# Mutating an antibody Fv against RNA-free ribonuclease P

The target is RNA-free ribonuclease P from Hyperthermus butylicus. The site considered here is a mostly helical surface rich in charged residues.

Target sequence: MAEARLQRLLRVYVLDTSALTDTRLRSLLGSGSLDEAVRRFAELIASVRIAYGVEVYMPPTVYEEARRFLLSNGVTVQSFEALAAWITIKPPTRHEIRIPASIVRDYVEEVRARLARGLRVAEEHVRRAFEAGGLYAAETASREARREKLGAIIRGLRERYREATRHGMLDSVEDLDAVLLALEVRGVLVSNDEGVRRFAEALGVISIDPPKFISVLQGLLRHSKTGGVAREEAHSTS

Starting Fv: VH: EVQLLESGGGLVQPGGSLRLSCAASGFTFSDYAMSWVRQAPGKGLEWVSAISGSGGYTYYADSVKGRFTISRDNSKNTLYLQMNSLRAEDTAVYYCARHSEGVRDYYFDYWGQGTLVTVSS VL: NFMLTQPHSVSESPGKTVTISCTRSSGDIADNYVQWYQQRPGSSPTTVIYEDDQRPSGVPDRFSGSIDSSSNSASLTISGLKTEDEADYYCQSYDYSNLVVFGGGTKLTVL

Here is the predicted structure of the unmutated complex.
């Protein structure tokens, strides 16, 4: 059991969207553009698939989200499709997956805590808007100055509300699908999203961040290339 | 009556390990999140770690992440802290603290008496 | 990450009022609840204020808490000071990443 699980940890990975959108991807793959980084990522995945049978999975929901993001940020359709050719697109079998009730209860309590924090943020910004309105009524401030102040308060509310309610939390169906797929295939989840990884780990799914994933795959190829290069390329490149 | 009783403190060398326990009584233990909070001699309070009522969610201060593991056994009404790779700066009184009902707002409504951990050669 | 800064010590005479400040370095003090704990020498902490301004049962109404968004700070106010109030006082808050932070503590001396 332990040995089979360890071998599976080396061979099966599931990507969430953050694995493809991590800003460190360019530097880790030595690339000047995101498009080039995606091509090099595709080459890396292809190489470990061919050399070691490493399987990389992605749910269709993550695929569509990642595609929209990457194409909007200068990645060509050709580069994205080259990457996708080496990734198995598979929906989780949601009706067959079981999650312990205690984990669901803990998740519900986290949601309630974050909603309460969000309400507090909203109440505070209502107070700020009310007081700002009173000060502007007592002053000869221009209509444009009043609108700018209200805009600043609303932007502050939106920013603080998002931080209070969504930071570090599993909050999308795309992220849930990645976790469910990793559970189903007993693979390692690749994500830089703290909330996604925390939920996965509560279910017993091992997770790593994208830099670690790239490092692991590069390490696998260095061992393969060192063995092959030492025998083959010593004859040709000296 | 809510009671929290820490145990397992003692003298340990740097690099050593120690396991703390906190025995809980007087409430439904599995309904409450729990924390460890420490206080170095002559110093202030420092939060160390928290765990959800089921044990499914755990949280750690950066200073202990990767070295300490919080856990609980709800069938024994006991909270644990496994401390590995101990350092001199881990020397402190360690308190077991209960979170108030229903929310992870980190209001610690009951505290144990603490157990002393001394890390020195 | 954020810090909560308290004065190192404060002192005041019996019967007077003291205010202990707690300033948050980043993030908005008003977005996350502030708790205040009292710790007498050799004892475990006990709560005197939770959720910014609420008193647990048994805490005298001369203890009060407040929030000031303009200075990004919380305050514990103790009126009618008694010698038994001499203790260390800690503020505490958290963030949305479940990081919990205590202030450095304030030693209250009642002269």
């Amino acid at each position: 059991m332990a040995e089979a699980r360890l071998q599976r940890l080396l061979r099966v990975y599931v990507l969430d969207t953050s694995a493809l959108t991590d800003t460190r991807l360019r530097s880790l793959l030595g690339s000047g553009s995101l498009d080039e980084a995606v091509r090099r990522f595709a080459e890396l995945i292809a190489s470990v698939r061919i050399a070691y049978g490493v399987e990389v999975y992605m749910p269709p929901t993550v695929y569509e989200e990642a595609r929209r993001f990457l194409l909007s940020n200068g990645v060509t359709v050709q580069s994205f499709e080259a990457l996708a050719a080496w990734i198995t697109i598979k929906p989780p079998t949601r009706h067959e997956i079981r999650i312990p009730a205690s984990i669901v209860r803990d998740y519900v309590e986290e949601v309630r805590a974050r909603l309460a924090r969000g309400l507090r943020v909203a109440e505070e910004h209502v107070r700020r808007a009310f007081e700002a309105g009173g000060l502007y009524a007592a002053e000869t401030a221009s209509r444009e100055a009043r609108r700018e102040k209200l805009g600043a308060i609303i932007r502050g509310l939106r920013e603080r509300y998002r931080e209070a309610t969504r930071h570090g939390m599993l909050d999308s169906v795309e992220d849930l699908d990645a976790v469910l797929l990793a559970l189903e295939v007993r693979g390692v989840l690749v994500s830089n999203d703290e909330g996604v990884r925390r939920f996965a780990e509560a279910l017993g799914v091992i997770s790593i961040d994208p830099p670690k994933f790239i490092s692991v795959l590069q390490g696998l190829l260095r061992h393969s290339k060192t063995g092959g290069v030492a025998r083959e390329e010593a004859h040709s490149t000296s | 009556e809510v009671q929290l009783l820490e145990s397992g403190g003692g003298l340990v060398q740097p690099g050593g390990s120690l396991r703390l326990s906190c025995a809980a009584s007087g409430f439904t233990f599995s309904d409450y999140a729990m924390s460890w909070v420490r206080q170095a001699p002559g110093k202030g309070l420092e939060w160390v770690s928290a765990i959800s009522g089921s044990g499914g969610y755990t949280y750690y201060a950066d200073s202990v992440k990767g070295r300490f593991t919080i856990s609980r056994d709800n069938s024994k009404n006991t909270l644990y802290l496994q401390m590995n790779s101990l350092r001199a700066e881990d020397t402190a009184v360690y308190y077991c603290a209960r979170h108030s009902e229903g929310v992870r707002d980190y209001y610690f409504d009951y505290w144990g008496q603490g157990t002393l951990v001394t890390v020195s050669s | 990450n954020f810090m909560l800064t308290q004065p190192h010590s404060v002192s005041e005479s019996p019967g007077k009022t003291v205010t202990i400040s707690c300033t948050r370095s980043s993030g908005d003090i008003a977005d996350n609840y502030v708790q205040w704990y009292q710790q007498r020498p050799g004892s475990s902490p006990t709560t005197v204020i939770y959720e910014d301004d609420q008193r647990p049962s048994g805490v005298p109404d001369r203890f009060s808490g407040s929030i000031d968004s303009s200075s990004n700070s919380a305050s514990l106010t103790i009126s009618g000071l008694k010698t038994e109030d001499e203790a260390d006082y800690y503020c505490q808050s958290y963030d949305y990443s479940n990081l919990v932070v205590f202030g450095g503590g304030t030693k209250l001396t009642v002269l």

Binder residues carry H: or L: for the heavy or light chain, numbered sequentially along each, and target residues have no prefix. All structures and outcomes here are computed, not measured. The starting Fv, the initial baseline, has no reliable predicted pose.

## H:Y57V/H:Y59D/L:Y96E/L:N98W

The binder receives H:Y57V/H:Y59D/L:Y96E/L:N98W, and the predicted outcome for binding is no change. CDR-H2 and CDR-L3 trade tyrosines for valine and acids, and gain a tryptophan. Neither design docks convincingly, so the baseline stays.

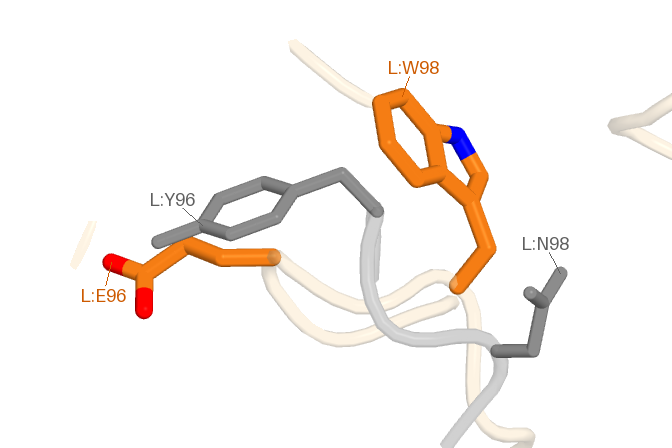
L:Y96E/L:N98W, with the old binder overlaid on the new pose, shows old side chains in gray and new in orange, with no target residue (otherwise blue) near enough to draw. In every panel, a dashed line is a polar contact in that particular model; some don't hold up in repeat predictions, and the text doesn't count them.

## L:D28S/L:D31S

The model suggests that L:D28S/L:D31S leaves affinity as poor as before. Removing these negative charges from CDR-L1 yields no trustworthy pose, and the mutant is dropped.

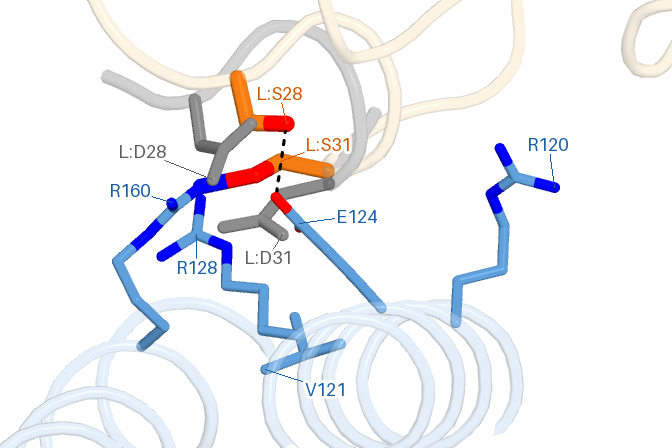
L:D28S/L:D31S is shown with target R120, V121, E124, R128 and R160.

## H:Y59H/L:Y33W/L:D52W/L:Y96R

The H:Y59H/L:Y33W/L:D52W/L:Y96R mutant shows unchanged predicted binding. Despite larger rings and a more positive light chain, its placement remains uncertain, leaving no contacts to interpret. The starting Fv remains the baseline.

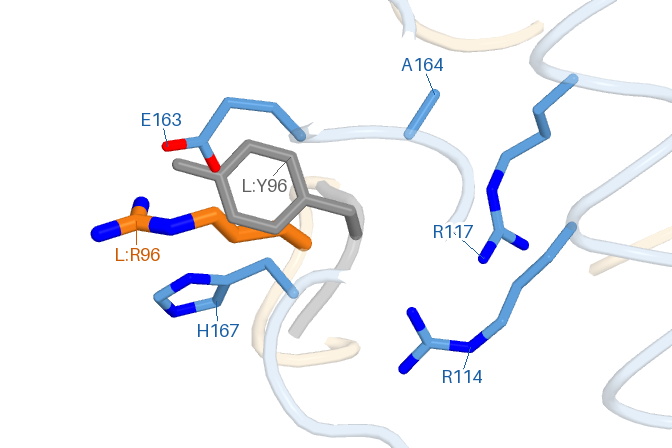
L:Y96R is shown with target R114, R117, E163, A164 and H167.

## H:S52K/H:T58K/L:D53N/L:N98E

In the model, H:S52K/H:T58K/L:D53N/L:N98E renders the binder far stickier toward the target, and this mutant becomes the baseline. A defined pose appears. In CDR-H2, H:K52 rests against D106, and H:K58 forms a backbone hydrogen bond with R198. In CDR-L3, L:E98 makes salt bridges to R114 and R117, impossible for the neutral asparagine, although it also lies near the acidic E110. L:N53 in CDR-L2 makes no lasting contact.

Better charge matching plausibly helps settle the pose, but no single mutation can be credited.

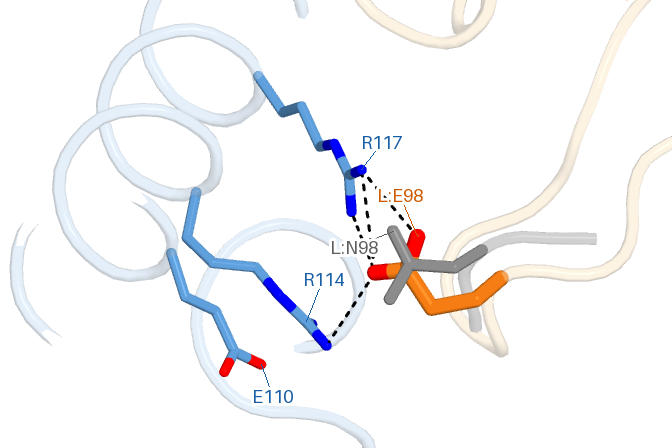
L:N98E is shown with target E110, R114 and R117.

## H:Y57I/L:D31Q

The binder receives H:Y57I/L:D31Q, and the predicted outcome is a decline in binding. The H:Y57 ring lies against D106, R198, F199 and A202, whereas isoleucine reaches only R198. L:Q31 touches V121, E124 and R160 but lacks the aspartate's salt bridge to R160. The bridge from H:K65 to E194 also disappears. Lost ring packing, lost charge pairing or both could explain the decline. The baseline stays.

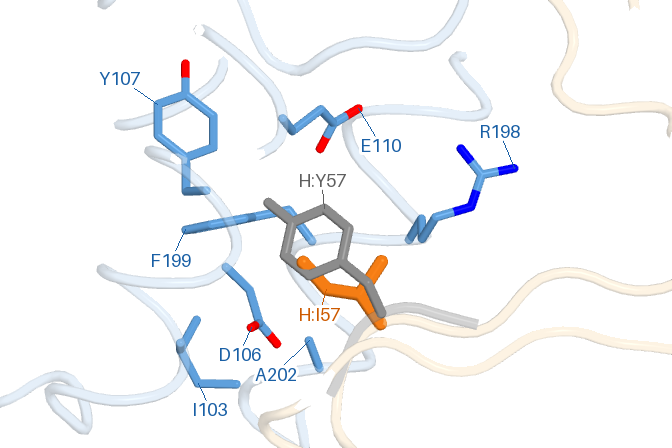
H:Y57I is shown with target residues including D106, R198, F199 and A202.

## H:Y57W/L:E98D

The model suggests that H:Y57W/L:E98D leaves affinity about where it was. Tryptophan keeps the tyrosine's partners and adds I103 and Y107. Meanwhile, the shorter L:D98 loses the bridges to R114 and R117 while staying near E110, and H:K65 loses E194. Gains and losses may cancel, and the mutant is set aside.

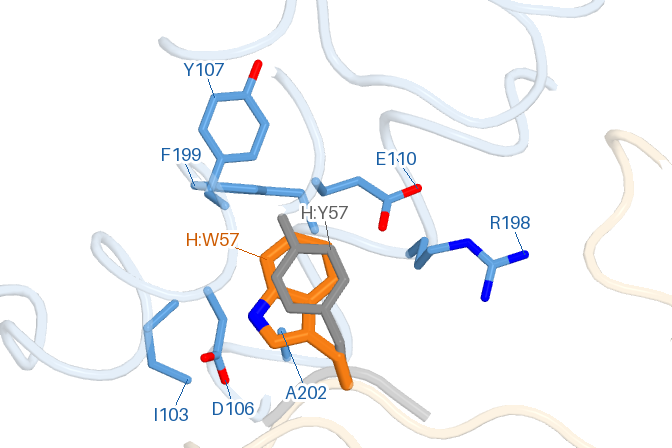
H:Y57W is shown with target residues including I103, Y107, R198 and F199.

## L:G27K/L:E98D

The L:G27K/L:E98D mutant shows slightly better predicted binding, and both mutations carry forward. In CDR-L1, L:G27 only grazes R160. Lysine lies against that arginine and forms a salt bridge with E163, a gain perhaps tempered by repulsion from R160. Here L:D98 keeps the bridges to R114 and R117, so the shorter acid can reach them in this context.

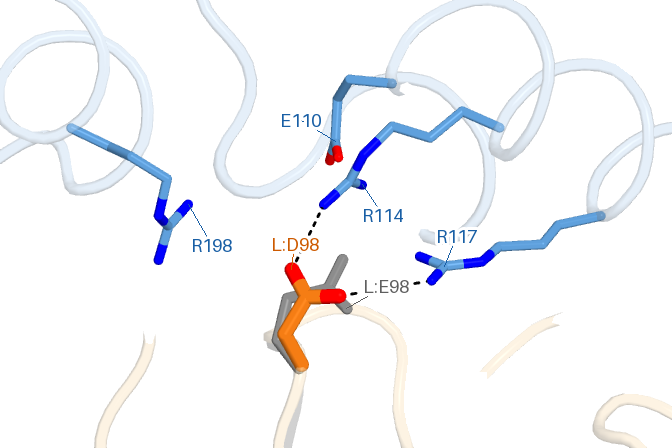
L:E98D is shown with target E110, R114, R117 and R198.

## H:V103I/L:K27G

As modelled, H:V103I/L:K27G probably renders the binder less sticky. H:V103 in CDR-H3 sits against R112, A113 and A116, while isoleucine loses A113. Restoring L:G27 removes the E163 bridge. Either loss could matter, and the baseline holds.

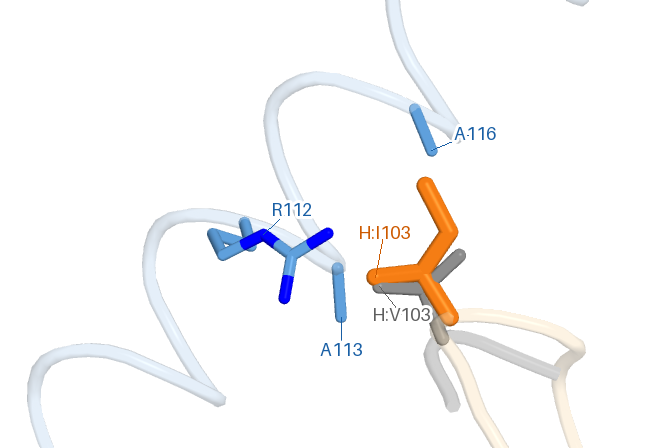
H:V103I is shown with target R112, A113 and A116.

## H:Y57F/H:H99D

The binder receives H:Y57F/H:H99D, with essentially no change in predicted binding. Phenylalanine keeps most of the ring's contacts, exchanging Y107 for I103. Neither H:H99 nor H:D99 consistently touches the target. Elsewhere, H:R104 gains a bridge to E110 but approaches the like-charged R117, and H:Y59 loses its hydrogen bond to E110. These shifts may offset each other, and the baseline is kept.

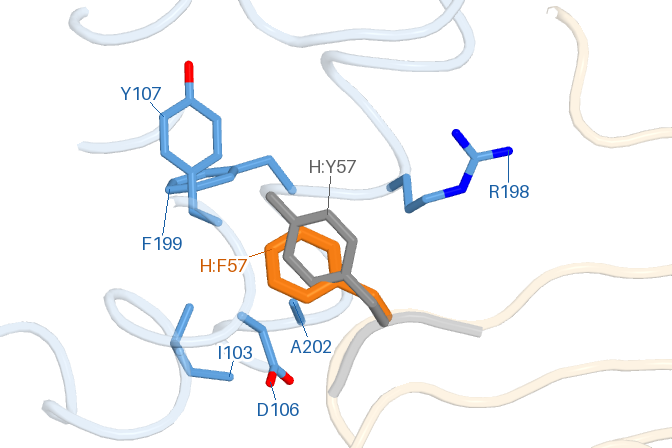
H:Y57F is shown with target I103, D106, Y107, R198, F199 and A202.

## L:K27G/L:Y96W

The model suggests that L:K27G/L:Y96W leaves affinity roughly unchanged. The lysine's E163 bridge is lost again. L:W96 keeps the tyrosine's packing against R117, E163 and A164 and adds V121, but loses a backbone hydrogen bond with R114. The extra packing may compensate, or the lysine may contribute little. Neither mutation is retained.

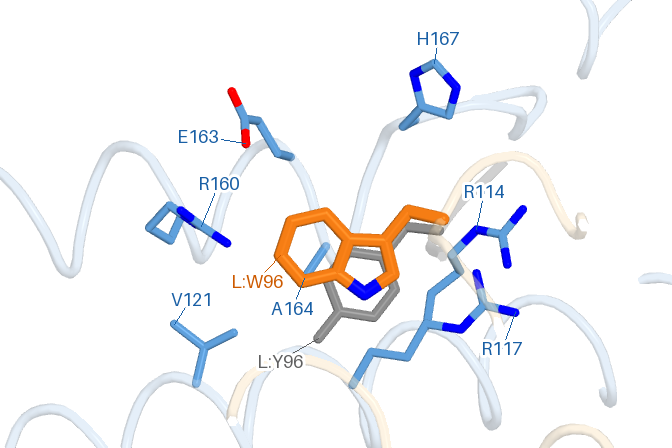
L:Y96W is shown with target residues including R114, R117, V121 and E163.

## H:Y57F/H:S100P

The H:Y57F/H:S100P mutant shows better predicted binding and becomes the baseline. H:F57 again exchanges Y107 for I103, a nonpolar partner suited to a ring without a hydroxyl. H:P100, like the serine before it, has no persistent target contact. Elsewhere, L:D31 gains a bridge to R128, H:D105 approaches the like-charged E110, and hydrogen bonds from H:Y59 to E110 and L:S97 to H167 vanish.

H:Y57F brings no gain alongside H:H99D, so its partner mutation seems to matter. Proline may restrain CDR-H3, but the contacts do not clearly explain the improvement.

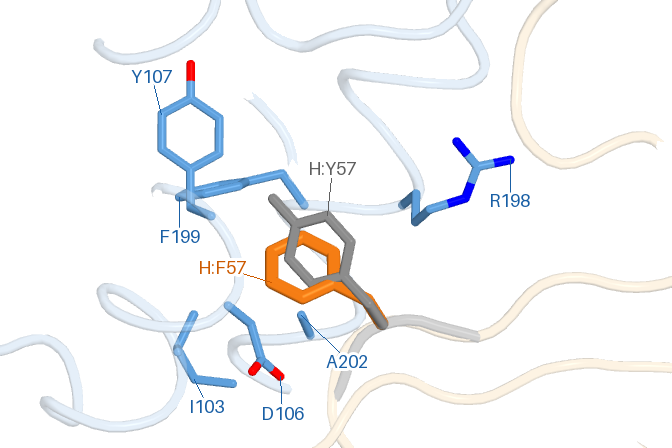
H:Y57F is shown among target I103, D106, Y107, R198, F199 and A202.

## H:S54I/H:V103F

In this prediction, H:S54I/H:V103F probably makes the binder less sticky. H:I54 adds packing against R105 and D106 and keeps the backbone hydrogen bond to D106, but loses the serine's side-chain bond to it. H:F103 adds A116, and neighboring CDR-H2 residues gain backbone bonds to D106, while H:F57 loses I103. The new contacts apparently fail to offset the lost hydroxyl or the added bulk. The baseline stays.

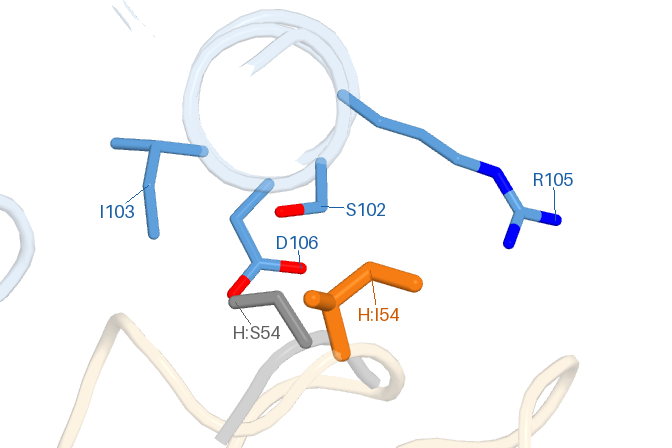
H:S54I is shown with target S102, I103, R105 and D106.

## H:P100S/H:R104P

The binder receives H:P100S/H:R104P, and predicted binding stays about the same. Neither CDR-H3 position steadily engages the target, before or after. H:V103 loses R112 and A113, but H:D105 moves away from E110, and L:N32 gains a backbone hydrogen bond with R120. H:P100 thus appears dispensable, at least alongside H:P104. The baseline is unchanged.

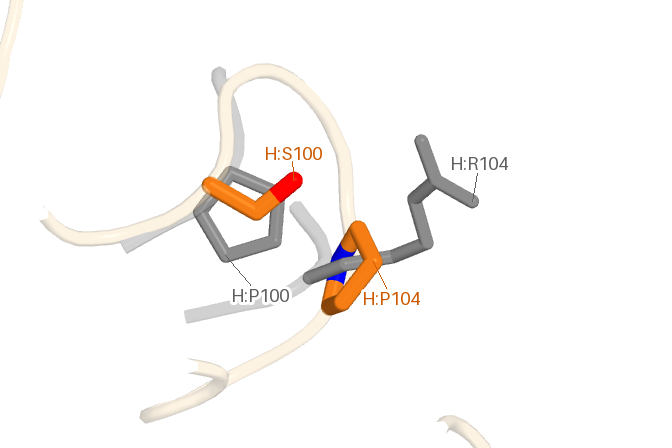
H:P100S/H:R104P is shown with no target residue near enough to draw.

## H:K58W/L:A30N/L:N32Y

The model suggests that H:K58W/L:A30N/L:N32Y leaves affinity far lower than before. In the baseline, H:K58 and L:A30 form backbone hydrogen bonds with R198 and R120 respectively, L:A30 sits against E124, and L:N32 just brushes R160. The mutant has no dependable pose and is discarded. Larger side chains may crowd these close approaches, but the cause cannot be isolated.

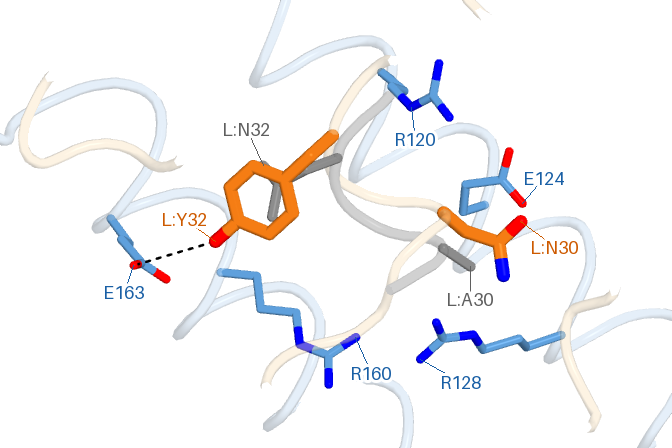
L:A30N/L:N32Y is shown with target R120, E124, R128, R160 and E163.

## The final design and what the target favors

The best design is the baseline established by H:Y57F/H:S100P, with far better predicted binding than the start. Altogether it carries H:S52K/H:Y57F/H:T58K/H:S100P/L:G27K/L:D53N/L:N98D.

Final Fv: VH: EVQLLESGGGLVQPGGSLRLSCAASGFTFSDYAMSWVRQAPGKGLEWVSAIKGSGGFKYYADSVKGRFTISRDNSKNTLYLQMNSLRAEDTAVYYCARHPEGVRDYYFDYWGQGTLVTVSS VL: NFMLTQPHSVSESPGKTVTISCTRSSKDIADNYVQWYQQRPGSSPTTVIYEDNQRPSGVPDRFSGSIDSSSNSASLTISGLKTEDEADYYCQSYDYSDLVVFGGGTKLTVL

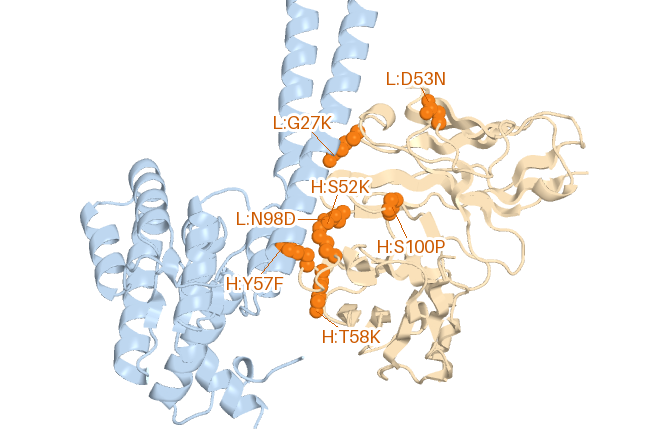
The whole final complex is shown with the target pale blue, the binder pale orange and side chains that differ from the start as orange spheres.

The predictions favor light-chain acids facing the target's arginines: L:D28 at R128, L:D31 at R128 and R160, L:D52 at R120, and aspartate or glutamate at L:98 for R117, which H:D105 also engages. Lysines meet the target's acids, H:K52 at E110 and, less decisively, L:K27 at E163. The rings of L:Y33, L:Y94 and L:Y96 add packing.

On the heavy chain, they favor an aromatic ring at H:57 against D106, R198, F199 and A202. H:K58 supplies a backbone bond to R198. More tentatively, they favor a small hydrogen-bond donor at H:54 for D106 and a compact valine at H:103.

The changes to avoid appear to be losing the H:57 ring, neutralizing L:D31, and adding bulk at H:58, L:30 and L:32. Each is tested only in combination, so these cautions apply most firmly to the combinations modelled.